User: The target is the HigA family addiction module antidote protein.

Target sequence: MLQHAAHPGEVLKDELEELGITPTELARQIDVPANRMSQIIQGKRSITGDTALRLGHWFKTDPQFWMNLQAQFDLVAAQETAGETIQALPTRPTEQGASTQPR

Starting nanobody, numbered sequentially along the chain: QVQLVESGGGLVQPGGSLRLSCAASGFSIADSLMTWVRQAPGKGPEWIAVIDPAGNTKRTDSTKGRFTISRDNAKNTLYLQMTSLKPEDTALYYCAKLSMLTNRIRYRGPGTQVTVSS

Co-folded model of the target and the binder:
């Protein structure tokens, strides 16, 4: 079970710091509003498919990378918020005639 | 300012154990892809183990399960537990932060020497 996942914005911030490029300059180059970029970097806004494509193009990498990071973050965040409640919910019944009789 | 400082190396007899530490500052190990790498004299670097932000680990087959990577996020410190040490394990061991995008080393420490000898 996942215990921690970095927000995609933190990963993006880290890469930009290595390259010496500001989030504002990146936003300009990929034609994304500066406030959207700022919110992503701060962890307040999710990366969408559109943003992932723009980042993939700019970084010359598979945009799926960003979508995978976002998905992992979302799962960990949900587990932290509701994990115990969800674990108490029922699971799908086993097929008829196969499962429940021995008890 | 990013800094990685390894410690815990030294001279040890074959069969011995060591625990290497890597104290990080300027970034969060919890959010990072972290690795241990070793380099023996006259050889290229060899990655040993990696840990991702979720805590998933992988390690090289060449150490046959004798080395275990771990971390303490509260202390911002990475560890390598080494057991059943052999002369072939003699090398400079260093920790590094990898880019999650490219898997290239972004930052590395100066390393700590491990020498396994009678």

All structures and binding effects discussed here are predicted by computation, not measured in a laboratory.

What does S99H do in the binder's CDR3?

Reply: Computed binding goes down. The binder's S99 hydrogen-bonds to E15 on a target helix, and with histidine there the prediction finds no reliable pose. The ring may be too bulky for the spot, though there are no new contacts to check that against. The starting design remains the baseline.

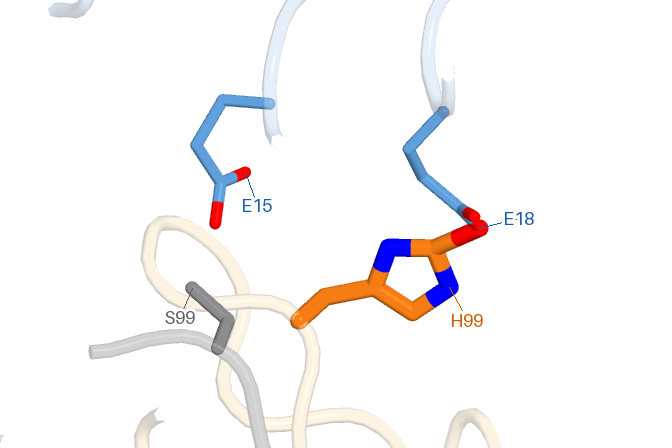
S99H beside target E15 and E18, with the old side chain in gray, the new one in orange and the target's residues in blue. Dashes in these pictures mark polar contacts in a single prediction; the text counts only contacts that most of the models share.

User: How does A30I+Y107S fare?

Reply: The pair sends computed binding up and becomes the baseline. In CDR1, A30 rests against target H4 and hydrogen-bonds to it through the backbone, while I30 keeps only the packing. Binder position 107 has no lasting contact with the target as either tyrosine or serine. Isoleucine's larger nonpolar surface may help, but the edits come together, so neither can take the credit.

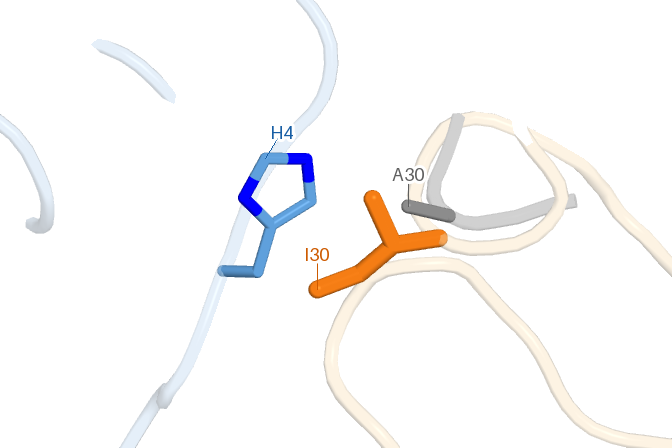
The A30I edit next to target H4.

User: What about K97R+S99D?

Reply: Computed binding goes down sharply, and neither edit is kept. In the baseline, the binder's K97 forms a salt bridge with target D14, and S99 hydrogen-bonds to target E15. The variant cannot be placed with confidence. Aspartate might repel this acidic helix, and arginine might fit poorly where lysine sits, but this round cannot separate the two effects.

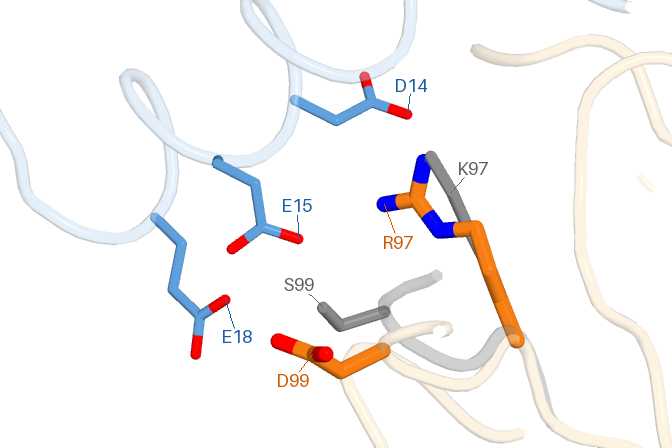
K97R+S99D laid onto the earlier design's pose, with target D14, E15 and E18.

User: And D31N, in CDR1?

Reply: With asparagine, computed binding goes down, so D31 stays. Both side chains hydrogen-bond to target H4 and lie against target A6, so the local contacts do not explain the drop. Elsewhere, a hydrogen bond between the backbones of binder A54 and target H4 disappears, which may contribute.

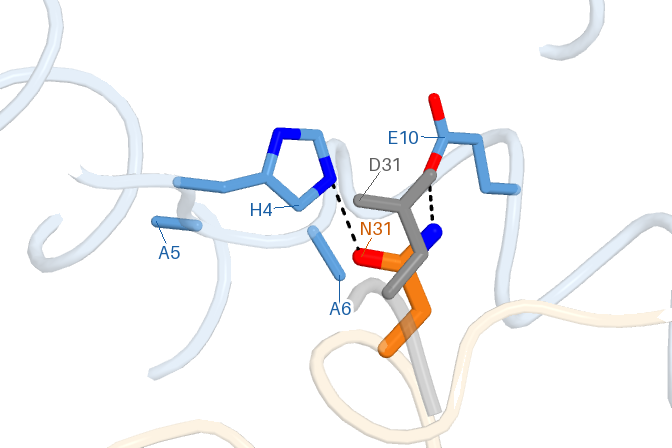
D31N with target H4, A5, A6 and E10.

User: What happens with A54L, in CDR2?

Reply: Computed binding goes up, and L54 joins the baseline. Where alanine has its backbone bond to target H4, leucine nestles against the target's helical residues F65, N68, L69 and Q72, with a backbone hydrogen bond to Q72.

The whole pose moves as well. Binder I30 gains target A5 and A6, binder D31 trades target H4 and A6 for V11, and binder L101 leaves target E15. Covering the nonpolar F65 and L69 with leucine plausibly outweighs what is lost.

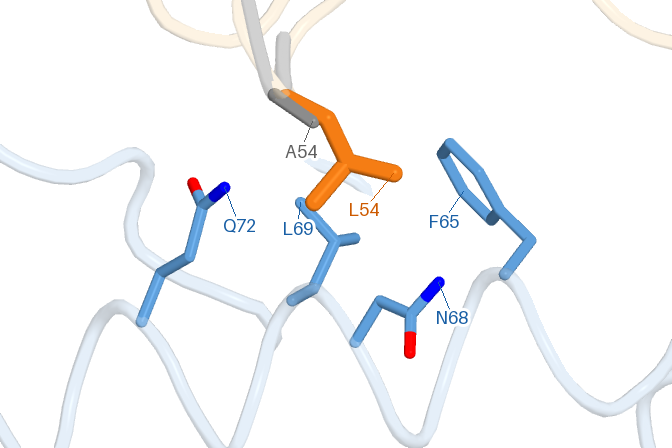
A54L with target F65, N68, L69 and Q72, the old binder laid onto the new pose.

User: What does M100F do in CDR3?

Reply: Computed binding holds about level, and the baseline keeps M100. The methionine touches target V11, E15 and F65 and makes a backbone hydrogen bond to E15. Phenylalanine preserves all of this except the V11 contact. Its hydrophobic ring may suit F65 well enough to make up the difference.

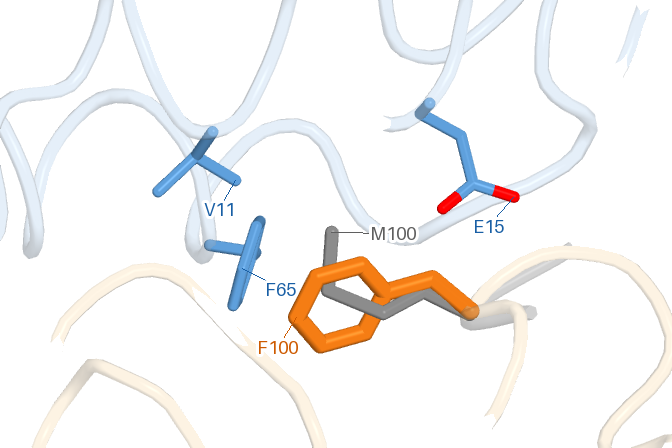
M100F among target V11, E15 and F65.

User: How does D31R compare with the baseline?

Reply: It takes computed binding down a long way and is dropped. The binder's D31 now hydrogen-bonds to the backbone of target H7 and sits against target E10 and V11, despite sharing E10's negative charge. R31 lies along target A6, E10 and V11 and forms a salt bridge with D14.

That looks like a better charge match, but the H7 bond is gone and binder K97 loses its own bridge to D14. Binder I30 and P53 also lose target A6 and V11, respectively. Arginine seems to compete for a partner that K97 already uses.

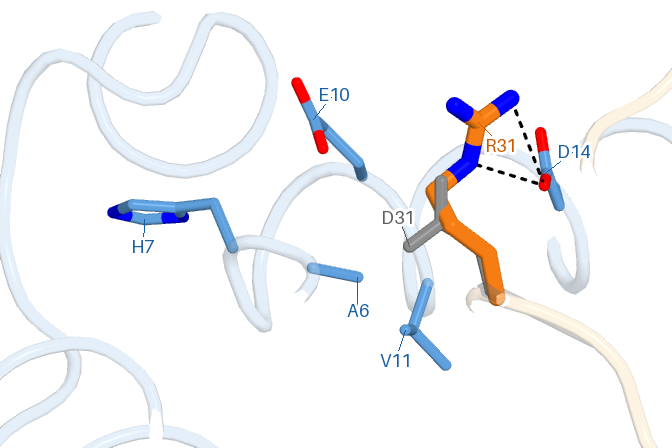
D31R with target A6, H7, E10, V11 and D14.

User: What is the effect of L54H?

Reply: Computed binding goes down, so L54 is retained. Histidine touches only target Q72, giving up leucine's contacts with F65, N68 and L69 and the backbone hydrogen bond. The pose shifts too: binder D31 swaps target V11 for its earlier bond to H4, binder I30 leaves target A5 and A6, and binder L101 picks up target E15 and F65. A polar ring is probably a poorer match for the hydrophobic patch that leucine covers.

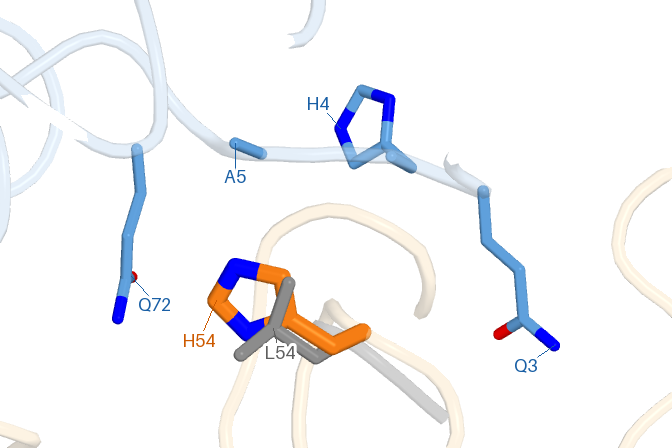
L54H with target Q3, H4, A5 and Q72, the old binder laid onto the new pose.

User: And S99T?

Reply: This edit moves computed binding down, and serine stays. In the current baseline, S99 only grazes target E15. Threonine leans on target E18 instead, while binder P53 loses contact with target F65. Taken with S99H, this suggests that the position has little tolerance for anything larger than serine, even by a methyl group.

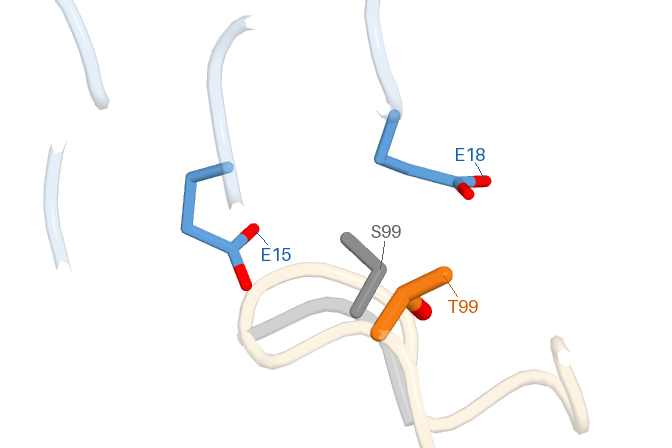
S99T near target E15 and E18.

User: What does R106N do, further along CDR3?

Reply: Computed binding goes down, leaving the baseline as it is. The binder's R106 lies against target E18 and forms a salt bridge with it. Asparagine still touches E18, but offers a neutral hydrogen bond in place of the charge pair. The positive charge appears to matter beside this acidic stretch.

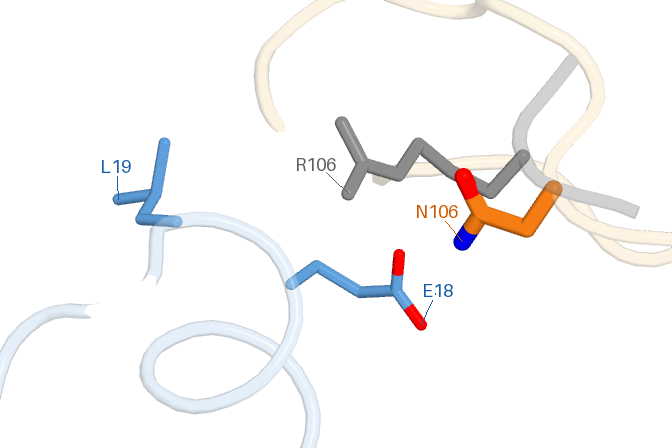
R106N beside target E18 and L19.

User: How about P53Y, in CDR2?

Reply: Tyrosine brings computed binding down steeply, so P53 remains. Proline fits against target V11 and F65, whereas tyrosine reaches target L69 in a shifted pose. Binder I30 loses target A5 and A6, binder D31 moves from target V11 back to H4 and A6, and binder L101 gains target E15.

Much like L54H, this undoes contacts that arrive with A54L. The large ring probably cannot fit in proline's space, and losing proline's rigidity may also alter the loop.

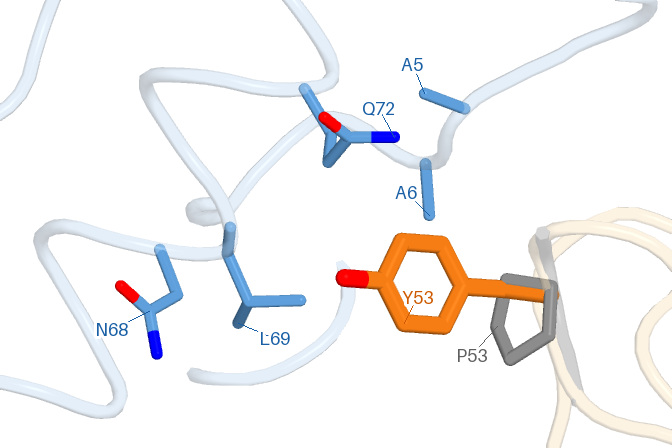
P53Y with target A5, A6, N68, L69 and Q72, the old binder laid onto the new pose.

User: What comes of K97M?

Reply: Computed binding goes far down, and the edit is discarded. Methionine is roughly lysine's size but has no charge to pair with target D14, and no dependable pose emerges. This points to the K97 salt bridge as an anchor, which also fits its loss in the D31R round.

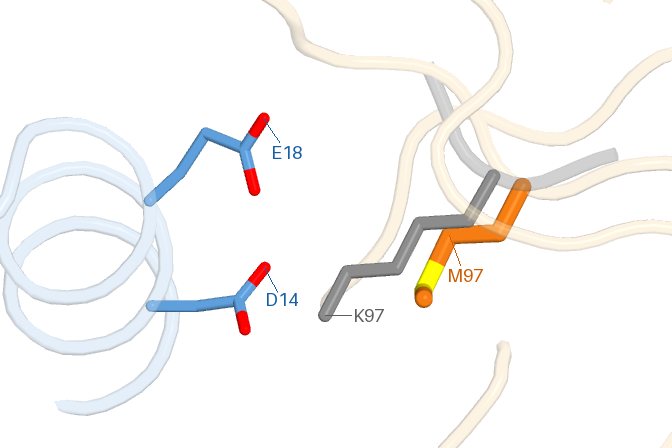
K97M with target D14 and E18.

User: And M100H?

Reply: Here computed binding goes down, so methionine stays. H100 keeps the backbone hydrogen bond to target E15 and the packing with E15 and F65, but loses target V11. Phenylalanine has the same contacts at no clear cost, so losing V11 cannot be the whole explanation. Histidine's greater polarity next to F65 is a likelier cause.

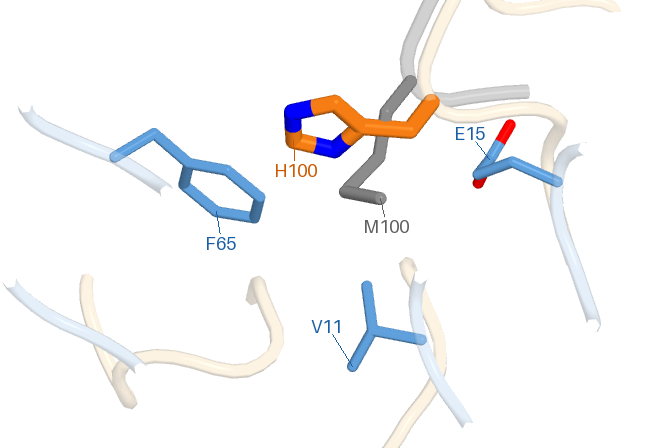
M100H among target V11, E15 and F65.

User: What happens with R106E?

Reply: Computed binding goes down heavily, and the baseline keeps R106. Arginine's salt bridge with target E18 is no longer possible, and the prediction settles on no trustworthy arrangement. Glutamate is likely repelled by the target's D14, E15 and E18. The order at this position fits that reading, with positive ahead of neutral and negative far behind.

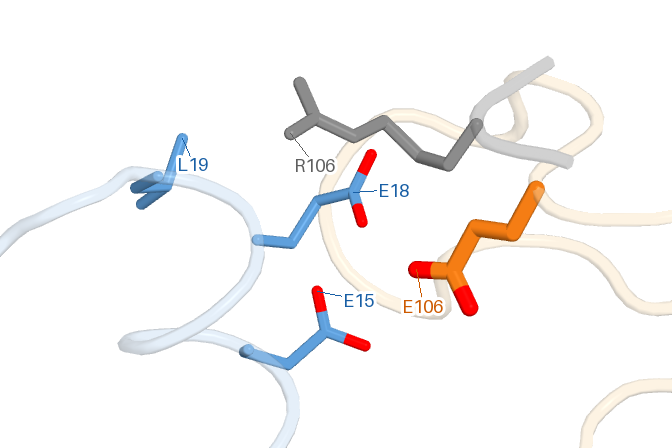
R106E with target E15, E18 and L19.

User: How does L101F do, in CDR3?

Reply: With phenylalanine, computed binding goes up, and the edit enters the baseline. Leucine contacts target L19 and F59. The ring keeps F59, gives up L19 and adds target E15, T61 and W66, while binder P53 slips off target F65. A broad aromatic side chain plausibly fills the space by F59 and W66 more fully.

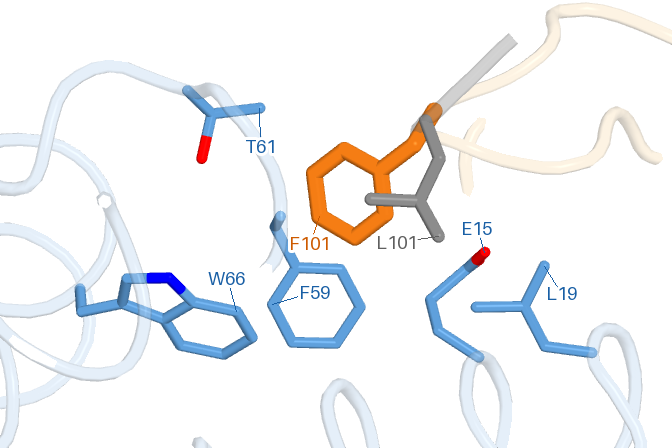
L101F with target E15, L19, F59, T61 and W66.

User: What does D31R do with F101 in place?

Reply: Computed binding again goes down by a wide margin, so D31 is kept. Arginine gives up the bond to the target's H7 backbone and the V11 contact, rests on target A6 and E10, and bridges to D14. Binder K97 switches its salt bridge from target D14 to E18, and binder I30 and P53 again lose target A6 and V11. Pairing K97 with another acid apparently does not make up for the disruption.

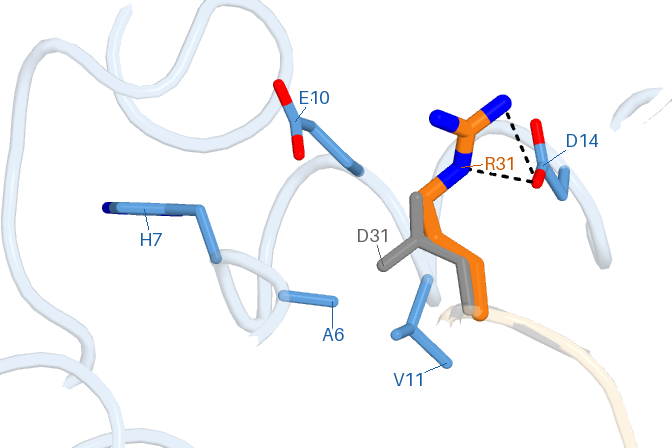
D31R alongside target A6, H7, E10, V11 and D14.

User: Which design ranks best overall?

Reply: The one carrying A30I+A54L+L101F+Y107S. Its computed binding is far above that of the start, and its interface is predicted with confidence.

Its sequence is: QVQLVESGGGLVQPGGSLRLSCAASGFSIIDSLMTWVRQAPGKGPEWIAVIDPLGNTKRTDSTKGRFTISRDNAKNTLYLQMTSLKPEDTALYYCAKLSMFTNRIRSRGPGTQVTVSS

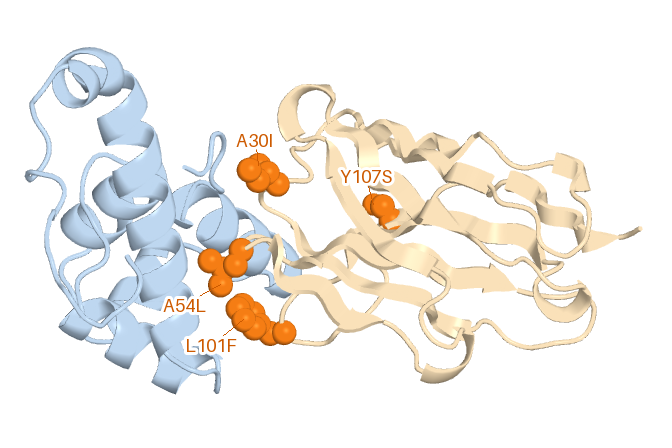
The whole final complex, with the target in pale blue, the binder in pale orange and the side chains that differ from the start as orange spheres.

User: What does this target want from a binder?

Reply: The predictions favor positive charge in CDR3, facing the target's acidic helix. In the best design, binder K97 pairs with target D14, and binder R106 with target D14, E15 and E18.

They also favor hydrophobic side chains on the neighboring surface: leucine at binder position 54 against target F65 and L69, methionine or phenylalanine at 100 against target F65, and phenylalanine at 101 against target F59 and W66. The binder's compact P53 and S99 do better than the larger replacements tried.

In CDR1, the predictions prefer D31, bonded to the target's H7 backbone, over asparagine or arginine, even with target E10 close by. Binder I30 covers target H4, A5 and A6, though its effect is never separated from Y107S.

For predicted binding, avoid removing the positive charge at binder positions 97 or 106, adding bulk at 53 or 99, putting histidine at 54 or 100, or placing an arginine at 31, where it appears to displace K97 from target D14.